The target was thiamine diphosphokinase from Floricoccus, or possibly one domain of it, an enzyme that converts thiamine to thiamine diphosphate. The site lay mainly on two helical segments, bordered by strands and loops, and the binder was a 117-residue nanobody.

Target sequence: MNEKILIVCSKSHIDLAREYKDYYKIGVERGCLDLIKAGLPINYAVGDFDSVSEDEFKEIEAYSDELVRFPAAKDLIDGEIAIQYAVSRKPQEVVFIADGSRIDMTIAAVGLVAEYDVILRNDDNYCYLLKEGNNFVPYKEGYKYISFLSFDKSLVNIRGFLYNAENLAVSWKSVNATSNEFVDKVGGNVEVFSGQTLAFYCN

Starting nanobody sequence: QVQLAESGGGLVQPGGSLRLSCSASGGTDGIFVLGWYRQAPGKQRELVASIFTGDDKVTNYADSVKGRFTISRDNVEKRVYLEMNNLKPEDTAVYYCNAKIRRNDYWGQGTQVTVSS

In silico complex, binder last:
């Protein structure tokens, strides 16, 4: 069976041990220390590790099944390499935890969601790429909004939410599908006819 | 645009060996997986072996070829090899080189491998 993979790029308040116990675990740079603090193993550690102390590096090395150093120091270069490694394993699901505090880095991270079909998660956000055709979009406790966007253009039907639409054109230049809400604790449906549509659970 | 060219296919007796080679040229930036798929008549295309370009130790093999086939890669440029040993009639197929850039897959034209007495 294909494995589920967790990539930790940054710290968060998510209970990683409870939610991701059975996931294959990838630590990126200091994200390795967040896995250790959660009492979780590191199956694959990646980065240049310039931002960790000698003692921290020895701890990461000791907790890692495999450690690979890449020569790049740029934030998203290490995260993209980790995503590429994860995808190369032909996984069922990839979740990467990345801080959303900088808007430029957040846009880049959402780009990785679109380019690699992976899930971006942090304290306030959960973002993934919808499939062509029908998508059940389940209710998730703890998020106020459900939004739909596209970096290009997509054509969709939105059903079973507070605001519904047929044959709606969704793009990054329009806010016609943002800040939607669930009307029950089950979910709604989005049918994608063309283009890429991103779903965002946000607070 | 990335272009993939396979070579090394042919006719071989059961128990024999072949080495397939694939070169990638053109838009090779961003390739993170190189691999081999095969398609027998009347069957779906299936993964044979793949290798992560970021770490050559990271490989995948179909169960039917484990221990008999070995994927490897040239460090110079995006070239991938498939060493096929102890070949069986069931290995007869068109073998396709594959490259993955982001979410897109790119394919060569294929090379025929035939295992027959």
């Amino acid at each position: 069976m294909n494995e589920k993979i967790l990539i930790v790029c940054s710290k968060s308040h998510i209970d990683l041990a409870r939610e991701y116990k059975d996931y294959y675990k990838i630590g990126v740079e200091r994200g390795c220390l967040d896995l250790i603090k959660a009492g979780l193993p590191i199956n694959y550690a990646v980065g240049d590790f310039d931002s960790v102390s000698e003692d921290e590096f020895k701890e990461i090395e000791a907790y890692s099944d495999e450690l690979v150093r890449f020569p790049a120091a740029k934030d998203l270069i290490d995260g993209e390499i980790a995503i590429q490694y994860a995808v190369s394993r032909k996984p069922q699901e990839v979740v990467f935890i990345a801080d959303g505090s900088r808007i430029d880095m957040t846009i880049a991270a959402v780009g990785l969601v679109a380019e690699y079909d992976v899930i971006l998660r942090n304290d306030d956000n959960y973002c993934y790429l919808l499939k062509e055709g029908n998508n059940f979009v389940p209710y998730k406790e703890g998020y106020k909004y459900i939004s739909f966007l596209s970096f290009d253009k997509s054509l969709v039907n939105i059903r079973g939410f507070l605001y519904n639409a047929e044959n709606l054109a969704v793009s990054w230049k329009s806010v016609n599908a943002t800040s939607n809400e669930f009307v029950d604790k089950v979910g709604g449906n989005v049918e994608v006819f063309s283009g890429q549509t991103l779903a965002f659970y946000c607070n | 645009q990335v272009q993939l060219a396979e070579s090394g296919g042919g006719l071989v007796q059961p128990g024999g060996s072949l080495r397939l080679s694939c070169s990638a040229s053109g838009g090779t930036d961003g390739i993170f997986v190189l691999g081999w798929y095969r398609q027998a008549p009347g069957k779906q295309r299936e993964l044979v072996a793949s290798i992560f370009t970021g770490d050559d130790k990271v490989t995948n093999y179909a169960d039917s070829v484990k221990g008999r086939f070995t994927i490897s890669r040239d460090n110079v440029e995006k070239r991938v090899y498939l060493e096929m040993n102890n070949l069986k009639p069931e290995d007869t197929a068109v073998y396709y080189c594959n490259a993955k850039i982001r979410r897109n897959d790119y394919w060569g034209q294929g090379t025929q491998v035939t295992v027959s007495s």

Residues were numbered sequentially along each chain, without an antibody numbering scheme. All structures and all effects of sequence changes were computed by a model, and none was measured. Each round edited the nanobody and compared the variant with the best design so far, called the parent sequence.

Round 1 combined V33G, S50Y and R102Y, and predicted affinity fell sharply. In the parent sequence, V33 in CDR1 rested on target S88, and S50 in CDR2 grazed target K90. R102 in CDR3 formed salt bridges with target E80 and E115 and lay against E115 and Y116. The variant could not be placed reliably on the target, and no single edit could be blamed.

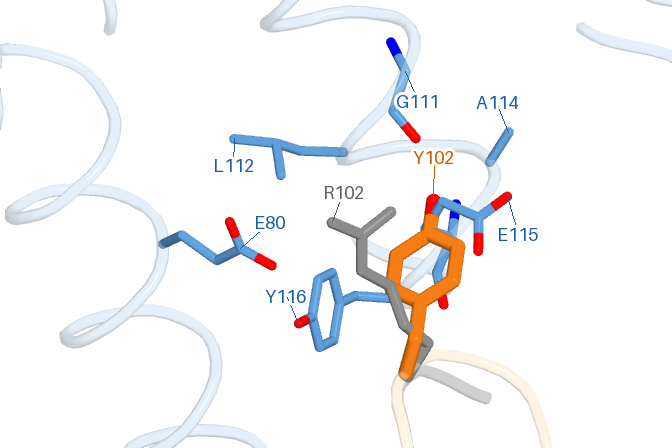
R102Y overlaid on the parent pose near target E80, E115 and Y116, with the old side chain gray, the new one orange and target residues blue. In every panel, a dashed line is a polar contact in that particular model; the discussion ignores those that don't recur across predictions.

In round 2, S50W alone was predicted to be very harmful. The small serine had only brushed target K90, and with tryptophan the model found no convincing binding mode. There may have been too little room for a large ring in this part of CDR2.

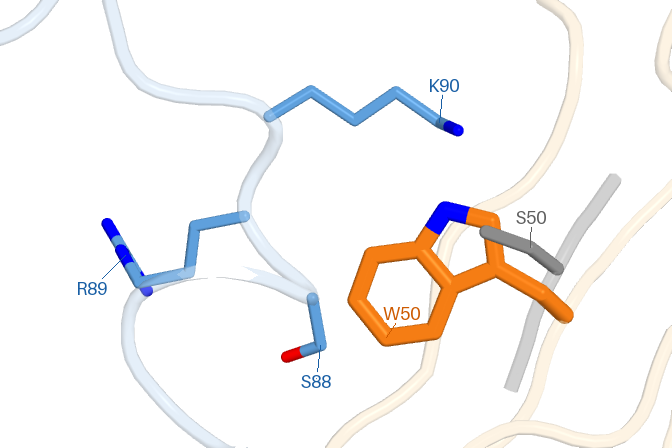
S50W beside target S88, R89 and K90.

Round 3 tested R102I, which made binding far less likely by the model. Isoleucine had neither the reach nor the positive charge with which arginine engaged target E80 and E115. Loss of those salt bridges plausibly explained why no dependable complex emerged.

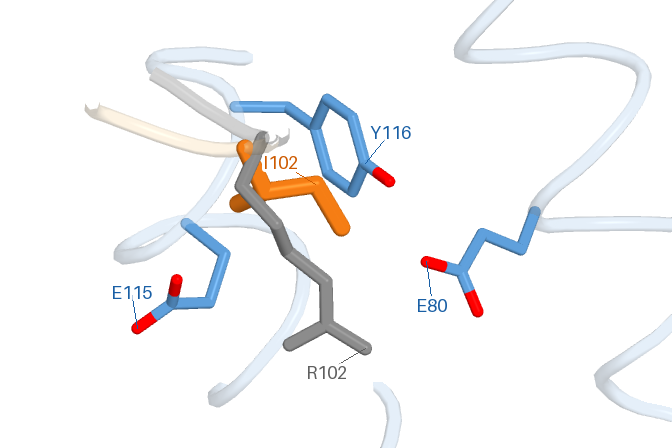
R102I overlaid on the parent pose near target E80, E115 and Y116.

With V58L in round 4, predicted affinity fell. The CDR2 valine had sat against the ring of target Y85, whereas the leucine variant had no well-defined placement. Both side chains are hydrophobic, so the extra length or different branching of leucine was the likelier cause.

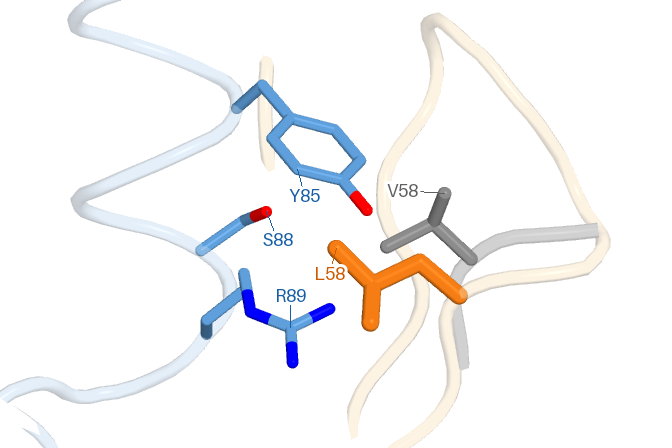
V58L beside target Y85, S88 and R89.

Round 5 introduced F52Y, D55G and R102G together, and the set was predicted to be strongly harmful. In CDR2, F52 had lain across target Q84, Y85 and S88, while D55 had made only glancing contact with target Y44 and V68. The variant's position on the target was uncertain. Removing the R102 side chain was a reasonable suspect, given round 3, but this round did not separate the edits.

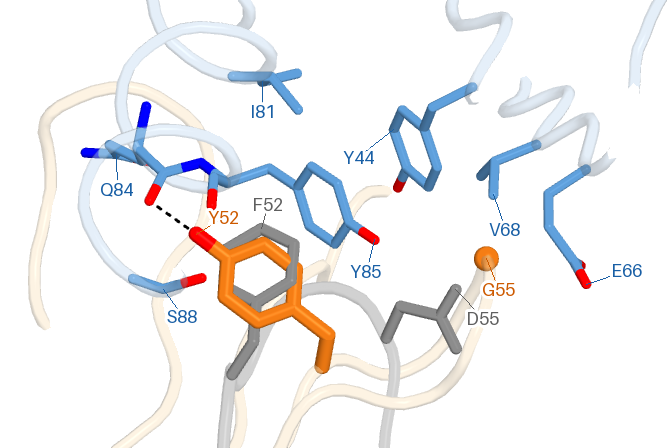
F52Y and D55G near target Y44, V68, Q84, Y85 and S88.

Round 6 made F52Y on its own, and predicted affinity rose. Tyrosine kept the ring contacts with target Q84, Y85 and S88, and framework N60 of the nanobody gained contact with target K90. Meanwhile, R102 lost its salt bridge to target E115, and neighbouring R103 lost its hydrogen bond to the backbone of target A114. A hydroxyl may have suited this partly polar surface, although the contacts did not clearly explain the gain. F52Y was carried into the parent sequence.

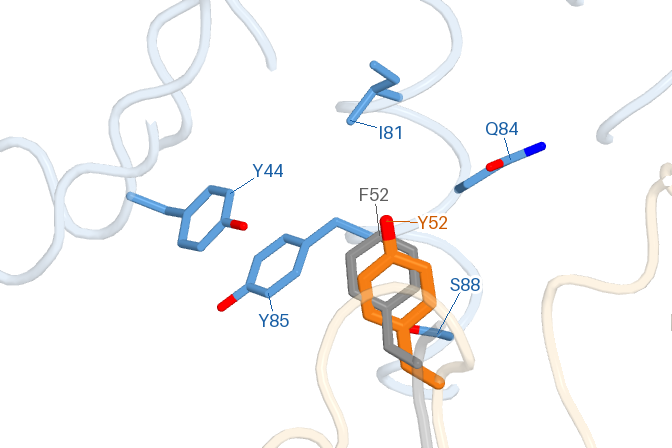
F52Y beside target Q84, Y85 and S88.

The round 7 edit, K100E, left the nanobody much less likely to bind, by the model. This CDR3 lysine had been only marginally in contact with target V87, yet reversing its charge gave no trustworthy complex. So slight a contact did not account for the size of the effect.

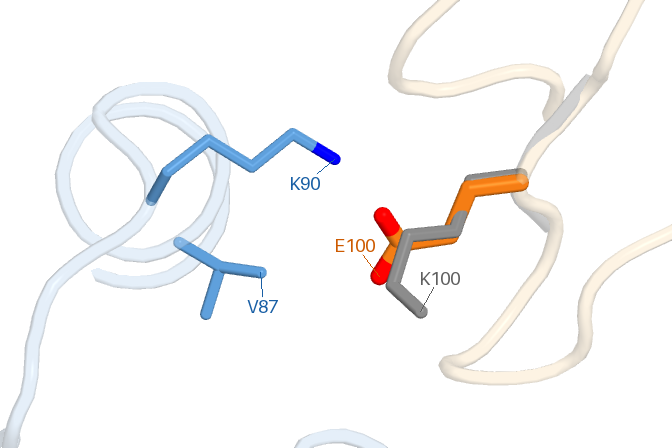
K100E overlaid on the parent pose near target V87 and K90.

In round 8, F32D caused a large drop in predicted affinity. The CDR1 phenylalanine had nestled against target Q84, V87 and Y116, and the model could not settle on a position for the variant. A short, charged aspartate was probably a poor substitute on this largely hydrophobic patch.

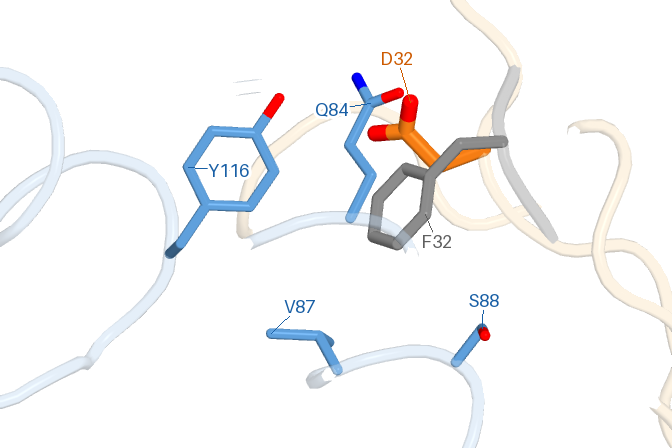
F32D overlaid on the parent pose near target Q84, V87 and Y116.

Round 9 placed F32W at the same position and was predicted to be harmful. Tryptophan retained all three contacts and added target S88. However, nanobody V33 lost its own contact with S88, and R103 lost its backbone-to-backbone hydrogen bond with target E115. The larger ring seemed to fit only at the expense of other interactions.

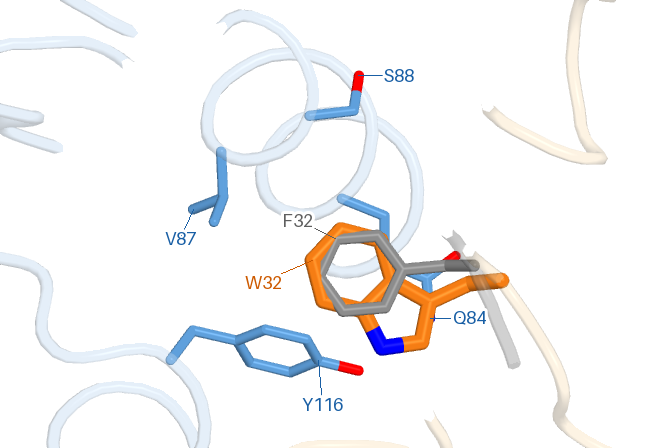
F32W beside target Q84, V87, S88 and Y116.

Predicted affinity fell steeply with L34D in round 10. L34 in CDR1 had no persistent contact with the target, so interface contacts did not explain why the variant lacked a credible binding mode. This position commonly faces the nanobody core, where a charge could have disturbed the fold supporting the loop.

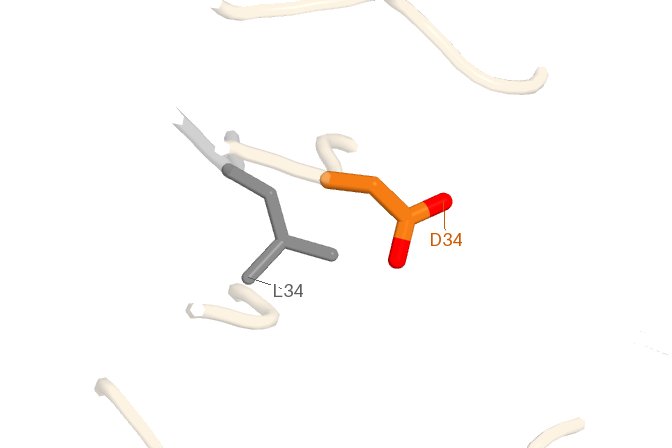
L34D, with no target residue close enough to be drawn.

Round 11 tested R102Y alone, and the model judged binding far less likely. In the parent sequence, arginine paired with target E80 and leaned on E115 and Y116. Tyrosine offered bulk without charge and yielded no reliable complex. Together with the isoleucine result, this suggested that the acidic patch called for a positive partner.

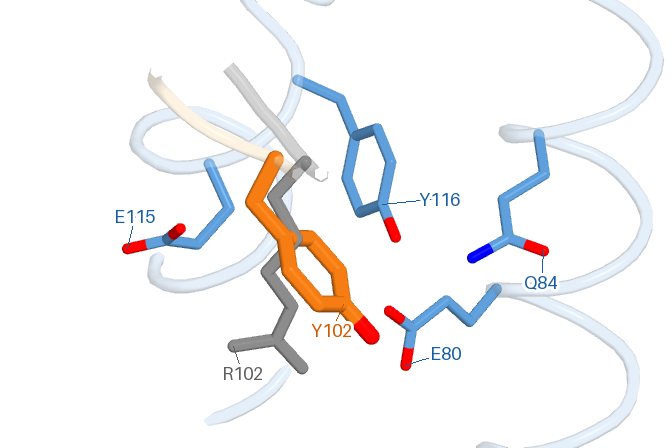
R102Y overlaid on the parent pose near target E80, E115 and Y116.

R103I, in round 12, was predicted to be harmless but brought no gain. Isoleucine lost the contact with target L129 while keeping both the packing against target E115 and the hydrogen bond between their backbones. That bond required no particular side chain, which may explain the tolerance. The parent sequence retained arginine.

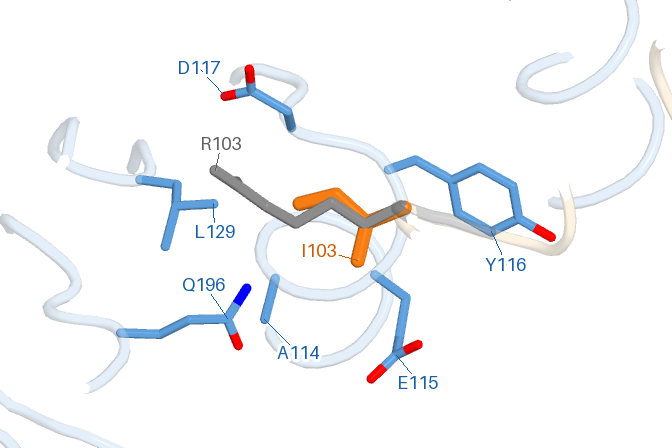
R103I near target A114, E115, Y116 and L129.

In round 13, V58M lowered predicted affinity greatly. As with leucine, the contact between valine and target Y85 gave way to an uncertain placement of the nanobody. The two results pointed to a space suited to a short, branched side chain.

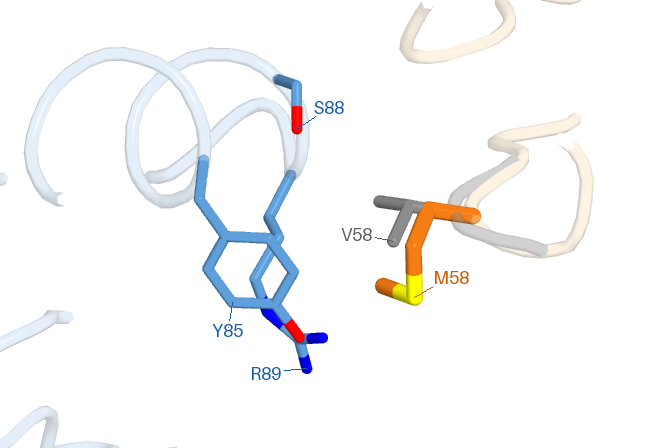
V58M beside target Y85, S88 and R89.

Round 14 combined D56P, K100E and N104Y, and the set was predicted to be helpful. In CDR3, E100 exchanged a faint contact with target V87 for a salt bridge with target K90. Y104 formed a hydrogen bond to target Q196, where asparagine had made no lasting contact. Position 56 in CDR2 had no stable target contact before or after.

Elsewhere, R102 switched its salt bridge from target E80 to E115, and R103 regained its bond to the target A114 backbone and met target Y116. Because K100E alone had been very harmful in the same parent sequence, its effect appeared to depend on one or both accompanying edits. None could be credited individually, and all three were carried forward.

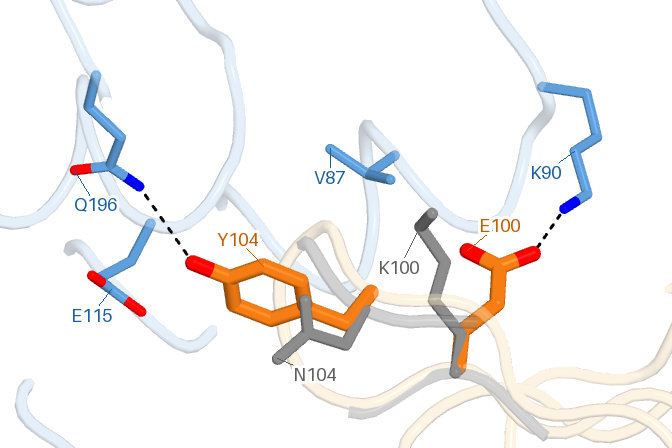
K100E and N104Y near target V87, K90, E115 and Q196.

Round 15 introduced Y52K, and predicted affinity plunged. Tyrosine had covered target Q84, Y85 and S88, but the lysine variant found no consistent placement. A flexible, charged chain probably could not replace the flat surface that both phenylalanine and tyrosine had presented to this helix.

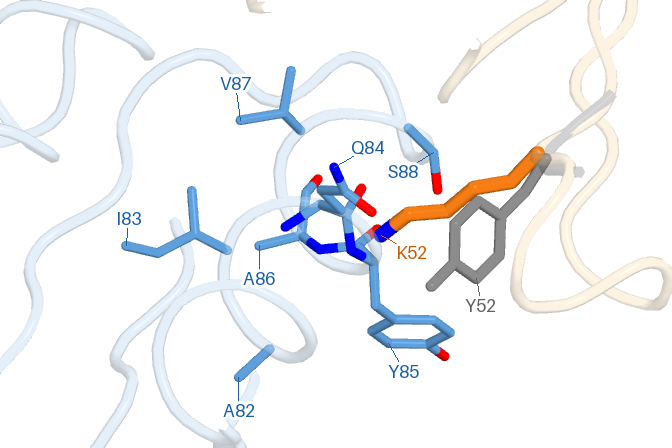
Y52K overlaid on the parent pose near target Q84, Y85 and S88.

With D55E in round 16, the nanobody became more likely to bind, by the model. The aspartate had sat close to the like charge of target E66. After the edit, the backbone of E55 formed a hydrogen bond to target Y44, and nanobody P56 settled against target Y44, E66 and Y85. Since the charge was unchanged, the longer side chain may have eased repulsion and let the loop approach. D55E joined the parent sequence.

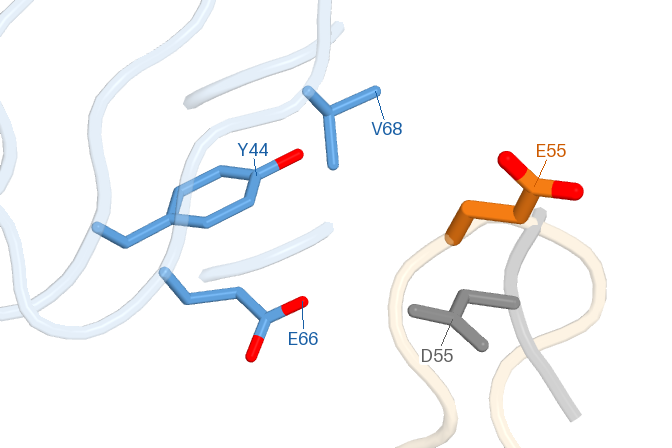
D55E near target Y44, E66 and V68.

In round 17, Y104F left predicted affinity essentially unchanged. In this parent sequence, Y104 no longer bonded to target Q196 and only skimmed target E115, as did phenylalanine. Nanobody F32 lost a contact with target S88, without evident cost. The hydroxyl appeared dispensable, and the edit was not adopted.

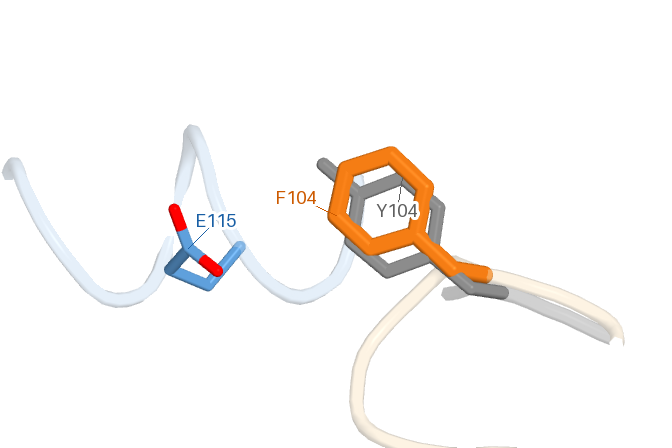
Y104F beside target E115.

The best design overall was the round 16 variant, carrying F52Y, D55E, D56P, K100E and N104Y. It was predicted to be far more likely to bind than the starting nanobody, and its interface was modelled with confidence.

Final nanobody sequence: QVQLAESGGGLVQPGGSLRLSCSASGGTDGIFVLGWYRQAPGKQRELVASIYTGEPKVTNYADSVKGRFTISRDNVEKRVYLEMNNLKPEDTAVYYCNAEIRRYDYWGQGTQVTVSS

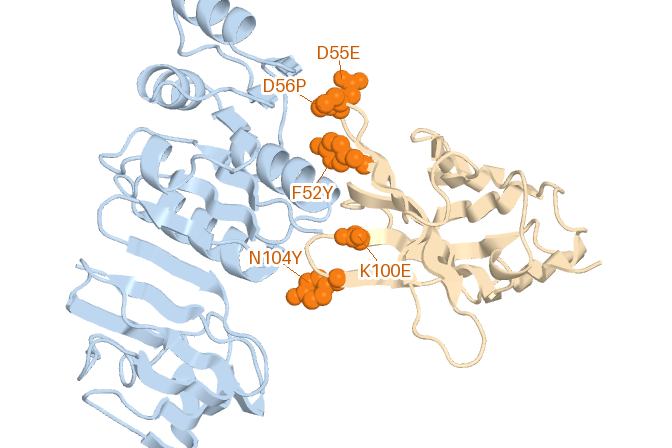
The whole final complex, with the target pale blue, the nanobody pale orange and side chains that differ from the start shown as orange spheres.

Taken together, the predictions favored well-fitted aromatic and hydrophobic side chains along the target helix bearing Q84, Y85, V87 and S88. On the nanobody, this meant phenylalanine at 32, tyrosine at 52 and a compact valine at 58, supported by contacts from V33 and N60. They also favored arginine at 102, facing target E80 or E115, and glutamate at 55, with P56 resting near target Y44. Glutamate at 100 paired with target K90, but was favored only alongside D56P and N104Y. Position 103 accepted isoleucine with its backbone bond to target E115 intact, and position 104 accepted either tyrosine or phenylalanine.

The predictions argued against removing the positive charge at nanobody position 102, enlarging the side chains at 32, 50 or 58, and replacing the aromatic or hydrophobic residues at 32, 34 or 52 with charged ones.